# Side-chain swaps in a minibinder against a heavy metal transport/detoxification protein

The target is a heavy metal transport/detoxification protein from Alphaproteobacteria.

Target sequence: MTTQTYRVEGMTCDGCAKAVRRALGTRLPEAEIEIDRPAGLVTIAGAHDEAVVREAIDDAGYDFGGKAA

Starting binder sequence: SYYVRREVKKLILIMHVNAPGVVSDETARELLDELERAGDSEDALIRLVDRMFELLELVQKDEEGIRFYEEMRPQLERLRRDIIEYFRRKRNQ

Modelled complex:
């Protein structure tokens, strides 16, 4: 099981986090997604490809910042 | 106009996810199709944003809708200004 946290910029409201969650859930239906909006962090538990995460974030209109520590 | 069009798409998707009773699957598709047709037309982009304002007025049916309205209205206002400013700068360059 893979768990990875990514930095996502631009989630300035609660509605933004919900849109990001839906965008990721559409591309990663088997993954568990946790969003910390104030911190700008998205944690994904489950098999995934970082490129898919980047594409989902970019397509939703946010800035993908890569892996967080 | 990539930046302003990206921002319009972002807000369409936010409204669709957060207010599906107002921006249904069909309405979201219509808005996205309209965005595609608008291209680099300032007038068409402004009309699209003004339509989004009209739809946003409809979310204020309960406490959740009022909170969403209060979150989103400033963002739509900023987007409208950004579109106008983008095309103003484009004309002056």
């Amino acid at each position: 099981m893979t768990t990875q946290t990514y930095r996502v910029e631009g989630m300035t409201c609660d509605g933004c986090a919900k849109a990001v969650r839906r965008a990721l859930g559409t591309r990663l239906p088997e993954a568990e997604i946790e969003i910390d909006r104030p911190a700008g962090l998205v944690t994904i538990a489950g098999a995934h490809d970082e490129a898919v995460v980047r594409e989902a974030i970019d397509d939703a209109g946010y800035d993908f910042g890569g892996k967080a520590a | 106009s990539y930046y302003v069009r990206r921002e319009v798409k972002k807000l369409i998707l936010i409204m669709h996810v957060n207010a599906p009773g107002v921006v249904s699957d069909e309405t979201a598709r219509e808005l996205l199709d309209e965005l595609e047709r608008a291209g680099d037309s300032e007038d068409a982009l402004i009309r699209l944003v003004d339509r989004m304002f009209e739809l946003l007025e409809l979310v204020q049916k309960d406490e959740e809708g009022i909170r969403f309205y209060e979150e989103m209205r400033p963002q739509l206002e900023r987007l409208r200004r950004d579109i106008i400013e983008y095309f103003r700068r484009k004309r002056n360059q």

All structures and binding effects described here are computed predictions, and none has been measured.

## Ile14→Val

Ile14, on helix 1 of the binder, rests against the target's Gly15 and Cys16. What is the likely effect of shortening it to valine?

Result: Likely a gain in binding over the starting design, and this mutant becomes the baseline for comparison. Val14 touches the same residues, so the contacts alone do not explain the gain. Valine keeps isoleucine's branched, nonpolar character with one carbon fewer, and may fit more comfortably against the target's helix.

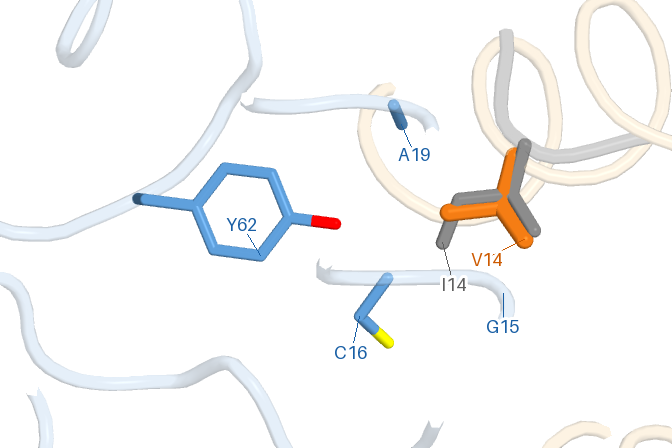
Ile14→Val, with the old side chain in gray, the new one in orange and the target's Gly15, Cys16, Ala19 and Tyr62 in blue. Each close-up shows one of several predicted models, with close polar atoms joined by dashes; the text counts only contacts that most of the models share.

## Glu71→Tyr

Glu71, on binder helix 4, lies against the target's Cys13 and Asp14. It hydrogen-bonds to the backbone of Asp14 and Gly15, close to Asp14's own negative charge. How does a tyrosine here affect recognition of the target?

Result: Predicted recognition suffers badly, and Glu71 stays. The mutant cannot be placed on the target with confidence. A carboxylate is well suited to accepting hydrogen bonds from backbone NH groups, and a bulky aromatic ring probably cannot take over that job.

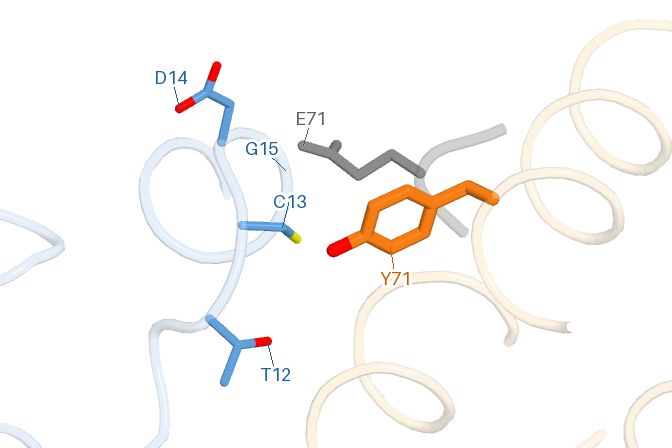
Glu71→Tyr beside the target's Thr12, Cys13, Asp14 and Gly15.

## Asn18→Tyr

Asn18, on binder helix 1, touches the target's Gly15 and hydrogen-bonds to its backbone. What would you expect from a swap to tyrosine?

Result: Expect much weaker binding, so the baseline keeps Asn18. No reliable bound arrangement emerges. Glycine leaves the target's backbone open to a short polar partner, and tyrosine is probably too large to make the same close approach.

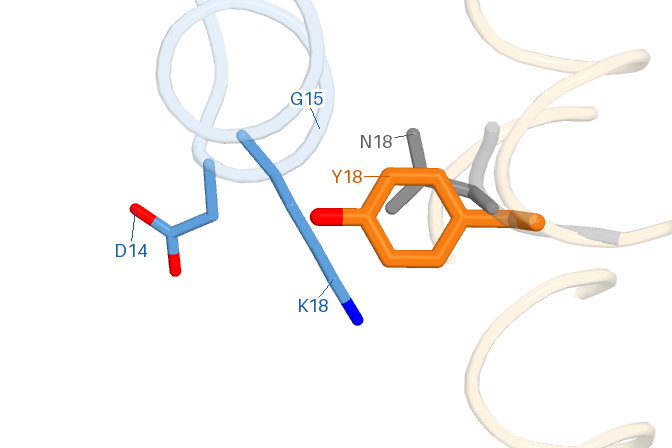
Asn18→Tyr near the target's Asp14, Gly15 and Lys18.

## Arg6→Lys

Arg6, early in binder helix 1, contacts the target's Gly61, hydrogen-bonds to the backbone of Tyr62 and forms a salt bridge with Asp63. What is lysine likely to do in its place?

Result: A gain in binding is predicted, and Lys6 joins the baseline. It preserves arginine's interactions and also lies against Tyr62. The positive charge still complements Asp63, while the slimmer tip may let the side chain settle closer to the target's loop.

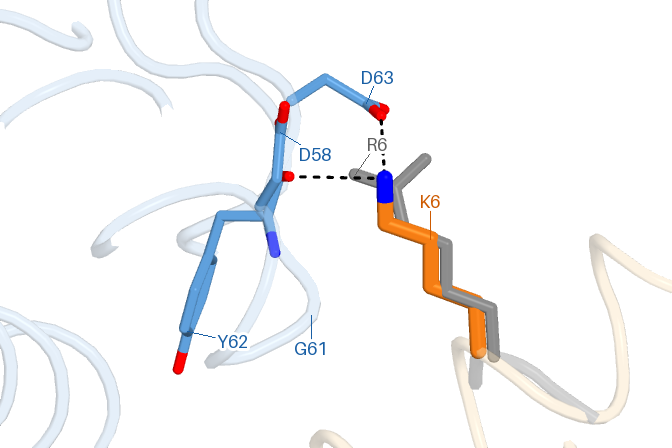
Arg6→Lys with the target's Asp58, Gly61, Tyr62 and Asp63.

## Lys9→Arg and Asp25→Asn

Lys9, on binder helix 1, hydrogen-bonds to the backbone of the target's Asp59. Asp25, on binder helix 2, has no lasting contact with the target. How well is the target recognised with arginine at 9 and asparagine at 25?

Result: Recognition is predicted to suffer, and neither swap is kept. Arg9 makes the same backbone bond and Asn25 remains unengaged, but the binder's Glu71 no longer rests against the target's Asp14. Either the larger arginine or the removal of a negative charge could be responsible, and this mutant cannot separate them.

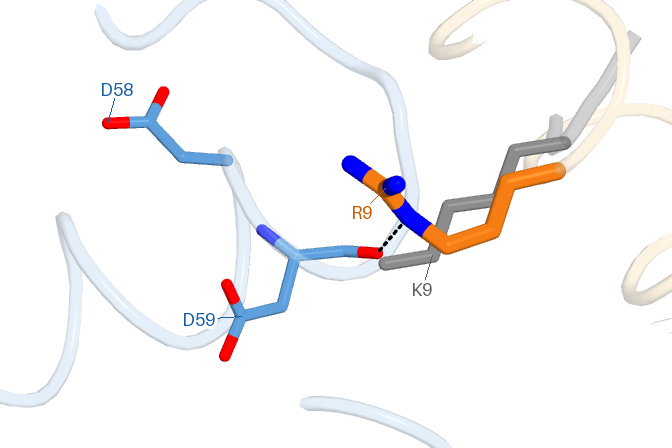
Lys9→Arg next to the target's Asp58 and Asp59.

## Lys10→Ala

Lys10, on binder helix 1, lies along the target's Gly61 and Tyr62 and hydrogen-bonds to the backbone of the target's Gly10. What would you expect if it were cut back to alanine?

Result: Expect far weaker binding, and Lys10 is retained. Ala10 still touches Gly61 and Tyr62, but the bond to Gly10 is gone. Lysine appears to link two target loops, lying on one while its amino group reaches the other, which a methyl group cannot do.

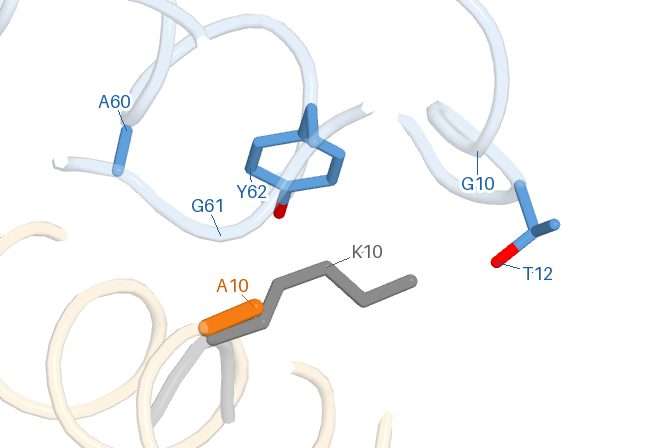
Lys10→Ala among the target's Gly10, Thr12, Ala60, Gly61 and Tyr62.

## Asn18→Ile

The binder's Asn18 meets the target's Gly15 through both close contact and a backbone hydrogen bond. What is the likely effect of isoleucine, which is similar in size but nonpolar?

Result: Likely a large loss in binding, leaving the baseline unchanged. Ile18 touches Gly15 without the hydrogen bond. On binder helix 4, Glu71 loses its packing against the target's Asp14, and Gln75 loses a hydrogen bond to the target's Thr12. Together with the tyrosine mutant, this suggests that a small amide at 18 helps seat the binder.

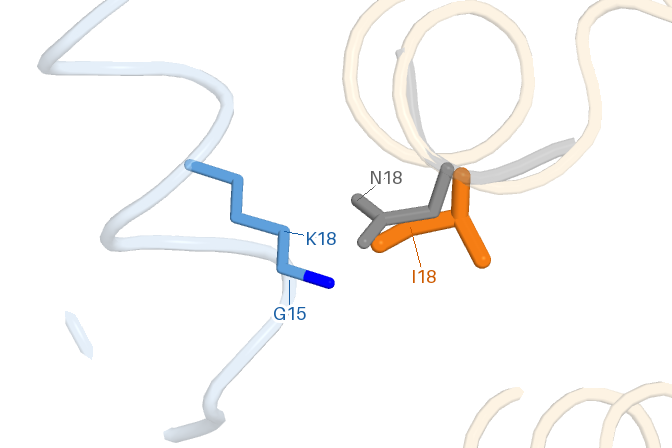
Asn18→Ile beside the target's Gly15 and Lys18.

## Glu71→Ile

The binder's Glu71 touches the target's Cys13 and Asp14 and bonds to the backbone of Asp14 and Gly15, bringing like charges close together. What happens to recognition with an uncharged isoleucine here?

Result: Modelled recognition falls sharply, and the swap is dropped. Ile71 touches Asp14 but gives up the backbone bonds and the Cys13 contact. The binder's Gln75 now meets Cys13, while its Val17 loses touch with the target's Arg22. As with tyrosine, losing glutamate's hydrogen bonds seems to outweigh any relief from charge repulsion.

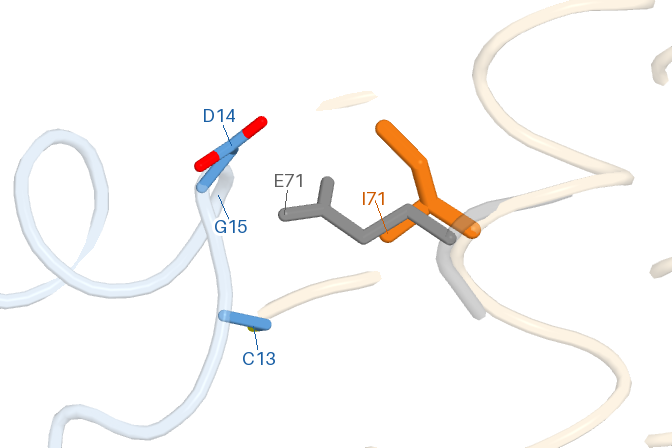
Glu71→Ile with the target's Cys13, Asp14 and Gly15.

## Gln75→Glu

Gln75, a turn beyond Glu71 on binder helix 4, hydrogen-bonds to the target's Thr12. What would you expect from glutamate, which has nearly the same shape and a negative charge?

Result: Expect stronger binding, and Glu75 is carried forward. It bonds to Thr12 as glutamine does, so no new contact accounts for the gain. A charged carboxylate may simply be a better hydrogen-bond acceptor at the same reach.

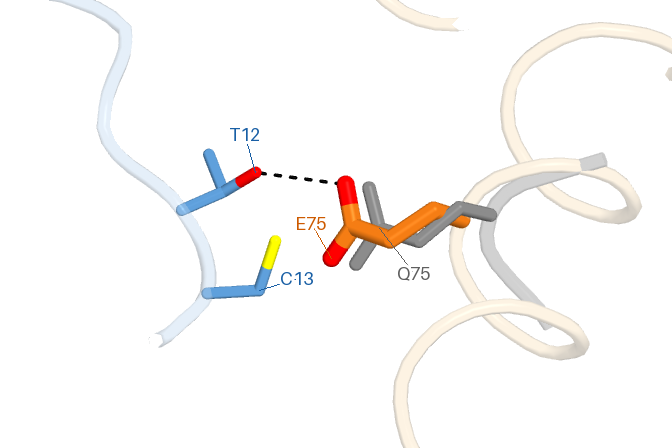
Gln75→Glu near the target's Thr12 and Cys13.

## Val17→Ala

Val17, on binder helix 1, nestles against Lys18, Ala19 and Arg22 on a target helix. What is the likely effect of trimming it to alanine?

Result: Likely a loss in binding, so Val17 stays. Ala17 reaches Lys18 and Ala19 but not Arg22, and the binder's Asn18 picks up a contact with Lys18. Elsewhere, binder Lys6 loses a salt bridge that the baseline makes with target Asp58, and Glu71 and Glu75 lose their bonds to target Gly15 and Thr12, respectively. Underfilling this patch may loosen the wider interface.

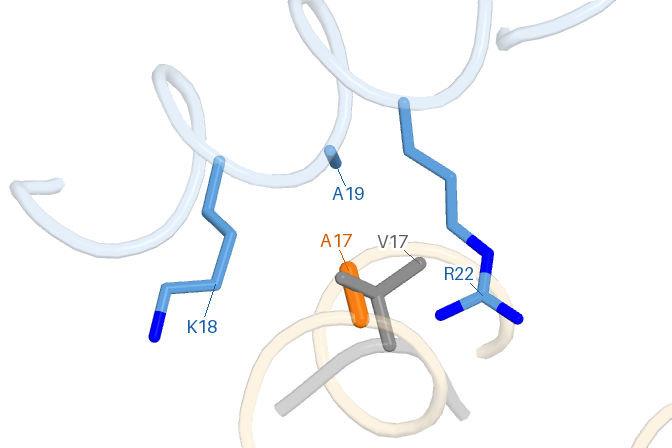
Val17→Ala facing the target's Lys18, Ala19 and Arg22.

## Leu13→Arg and Glu71→Tyr

Leu13, on binder helix 1, leans on the target's Ala60, while Glu71 bonds to the target's backbone at Asp14 and Gly15. How does recognition respond to arginine at 13 combined with tyrosine at 71?

Result: Recognition is predicted to suffer greatly, and both swaps are set aside. The modelled complex is too uncertain to read contacts from. Tyr71 alone has a similar effect on an earlier baseline and could explain the whole loss, so the effect of Arg13 remains unknown.

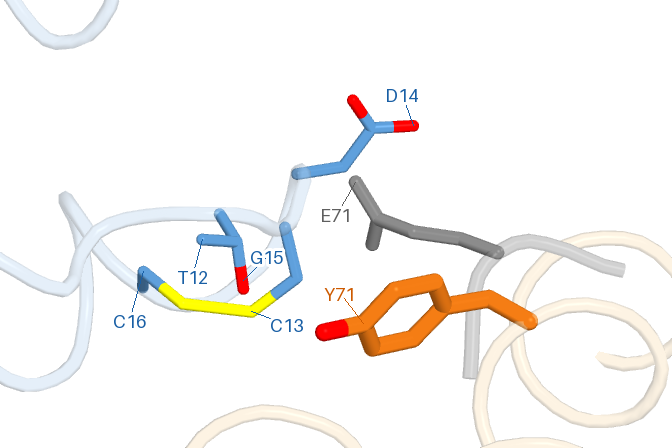
Glu71→Tyr alongside the target's Thr12, Cys13, Asp14, Gly15 and Cys16.

## Val17→Ile

The binder's Val17 sits against the target's Lys18, Ala19 and Arg22. What would you expect if it grew by one carbon, to isoleucine?

Result: Expect much weaker binding, and the baseline keeps valine. Ile17 touches the same residues, so the contacts offer no clear explanation. One possibility is that valine already fills the available space and the extra carbon pushes the helices apart.

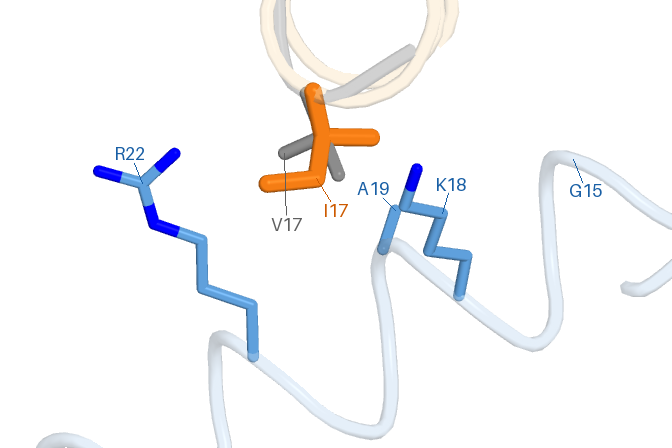
Val17→Ile with the target's Gly15, Lys18, Ala19 and Arg22.

## Glu75→Asp

The binder's Glu75 hydrogen-bonds to the target's Thr12. What is the likely effect of aspartate, with the same charge on a shorter side chain?

Result: Likely a steep loss in binding, so Glu75 remains. Asp75 only grazes the target's Thr12 and Cys13, and the hydrogen bond disappears. Glutamine and glutamate both make that bond, which suggests that charge helps here only when the side chain is long enough to deliver it.

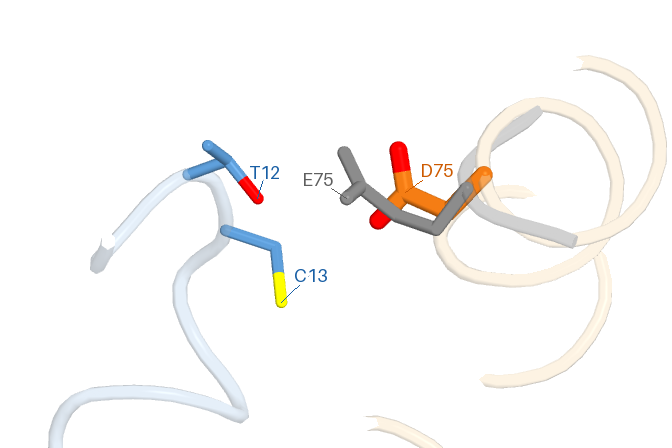
Glu75→Asp near the target's Thr12 and Cys13.

## Lys10→Gly

The binder's Lys10 touches the target's Gly61 and Tyr62 and bonds to the target's backbone at Gly10. How is recognition affected when a swap to glycine removes the side chain?

Result: Predicted recognition is far poorer, and the baseline stands. The mutant has no dependable placement on the target. Like alanine, glycine cannot supply lysine's hydrogen bond, and its flexibility may also weaken binder helix 1.

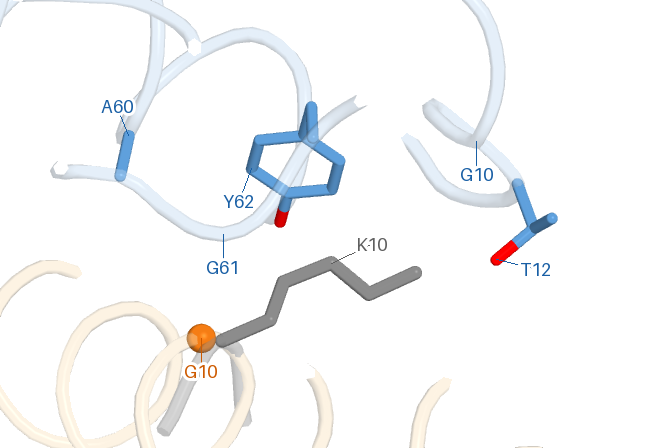
Lys10→Gly among the target's Gly10, Thr12, Ala60, Gly61 and Tyr62.

## Val17→Ser

The binder's Val17 presents a nonpolar surface to the target's Lys18, Ala19 and Arg22. What would you expect from a small, polar serine?

Result: Expect a large drop in binding, and Val17 is kept. Ser17 contacts Lys18 and Ala19 but not Arg22, which now forms a salt bridge with the binder's Asp25. Binder Lys6 loses its salt bridge to target Asp58, and Glu75 its bond to target Thr12. Serine probably underfills the patch as alanine does, with the added cost of partly burying a hydroxyl group.

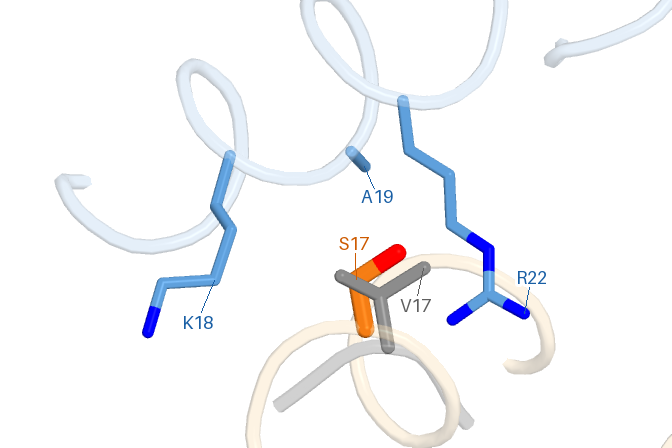
Val17→Ser facing the target's Lys18, Ala19 and Arg22.

## Lys10→Leu

The binder's Lys10 runs along the target's Gly61 and Tyr62 and hydrogen-bonds to the target's Gly10. What is the likely effect of leucine, a sizeable nonpolar residue?

Result: Likely a severe loss in binding, so lysine stays. No trustworthy complex is predicted. Leucine suits helices and offers plenty of nonpolar surface, so those properties seem insufficient. Alanine, glycine and leucine all lack lysine's reach and charged amino group, the most plausible shared cause.

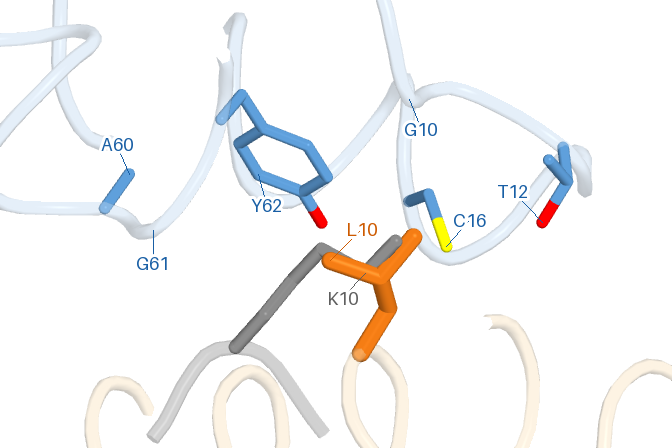
Lys10→Leu with the target's Gly10, Thr12, Cys16, Ala60, Gly61 and Tyr62.

## Asp43→Asn

Asp43, on binder helix 3, makes no consistent contact with the target. What does a swap to neutral asparagine do to recognition?

Result: Predicted recognition looks essentially the same, and the baseline keeps Asp43. Asn43 does not engage the target either, and the position is probably too far from the interface for its charge to matter much.

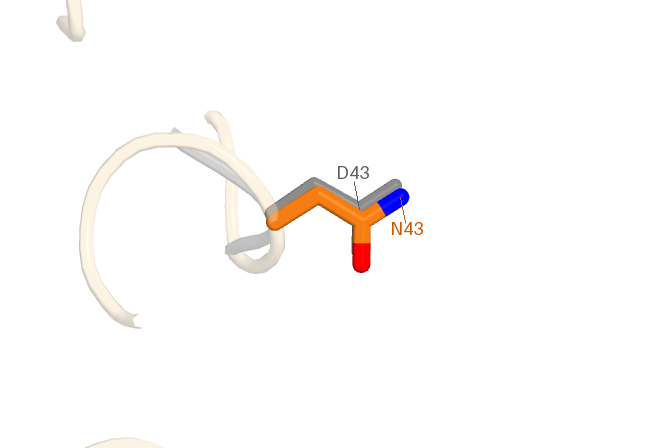
Asp43→Asn, with no target residue near enough to be shown.

## Lys9→Gly

The binder's Lys9 hydrogen-bonds to the backbone of the target's Asp59. What would you expect with glycine in its place?

Result: Expect weaker binding, and the swap is not adopted. Gly9 has no lasting hold on the target, and the binder's Lys6 loses its salt bridge to the target's Asp58. Lys9 may help steady this part of helix 1 beside the acidic patch, and glycine's flexibility could add to the loss.

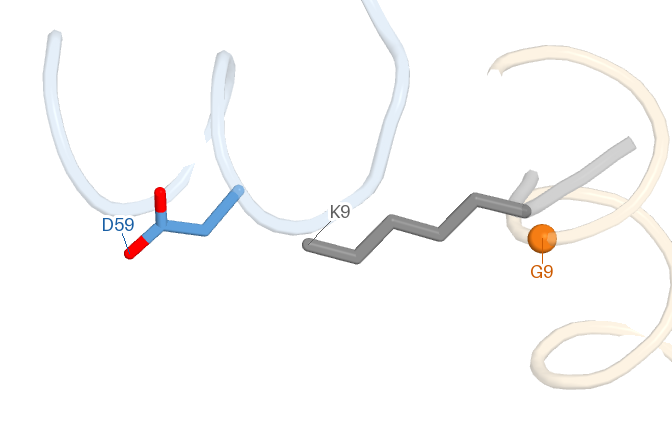
Lys9→Gly next to the target's Asp59.

## Tyr3→Arg and Leu11→Tyr

Tyr3 and Leu11 both lie on binder helix 1, and neither makes consistent contact with the target. What is the likely effect of arginine at 3 together with tyrosine at 11?

Result: Likely a gain in binding, and both swaps enter the baseline. Arg3 forms a salt bridge with the target's Asp63, and Tyr11 hydrogen-bonds to the target's Thr12. Each plausibly reinforces a site the binder already uses, but because they arrive together, neither can be credited alone.

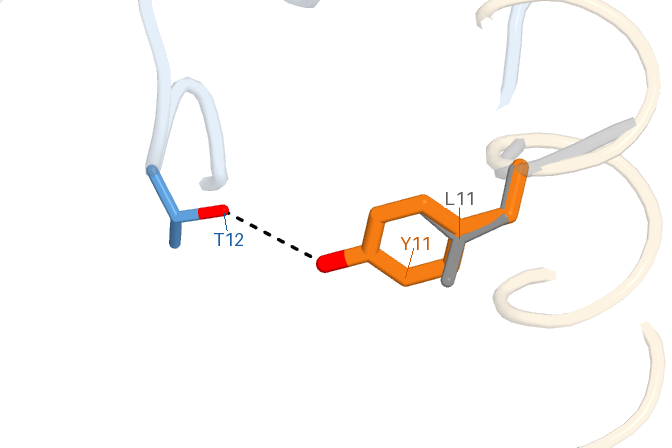
Leu11→Tyr beside the target's Thr12.

## The final design

The best design overall carries Tyr3→Arg, Arg6→Lys, Leu11→Tyr, Ile14→Val and Gln75→Glu. It is predicted to bind far better than the starting design, and its interface is modelled with confidence.

Final binder sequence: SYRVRKEVKKYILVMHVNAPGVVSDETARELLDELERAGDSEDALIRLVDRMFELLELVQKDEEGIRFYEEMRPELERLRRDIIEYFRRKRNQ

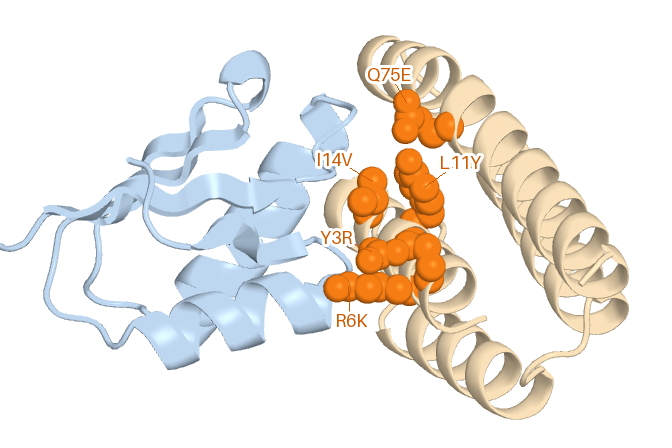
The whole final complex, with the target in pale blue, the binder in pale orange and the side chains that differ from the start as orange spheres.

## What this target wants from a binder

The predictions favor polar side chains that reach the target's exposed backbone. On the binder, these are Lys10 for the target's Gly10, Asn18 for Gly15, and Glu71 for Asp14 and Gly15. Every replacement tried at these positions brings a large predicted loss, even those that remove the like charge beside Asp14.

Against the target's helix from Gly15 to Arg22, the predictions favor compact nonpolar residues. Valine is preferred to isoleucine at binder positions 14 and 17, and to alanine and serine at 17. Binder Leu13 covers the target's Ala60, although no mutant isolates its contribution.

Toward the target's Asp58, Asp59 and Asp63, the favored binder is positively charged, with lysines at 6 and 9. Toward the target's Thr12, it offers a long acceptor at 75, preferably glutamate. Binder Arg3 and Tyr11 add contacts at these same sites and are favored as a pair.

The changes to avoid are aromatic or nonpolar replacements at binder positions 18 and 71, loss of the lysine side chain at 9 or 10, a larger, smaller or polar residue at 17, and a shorter acid at 75. At 17 and 75, a difference of a single carbon is enough for a large predicted loss in binding.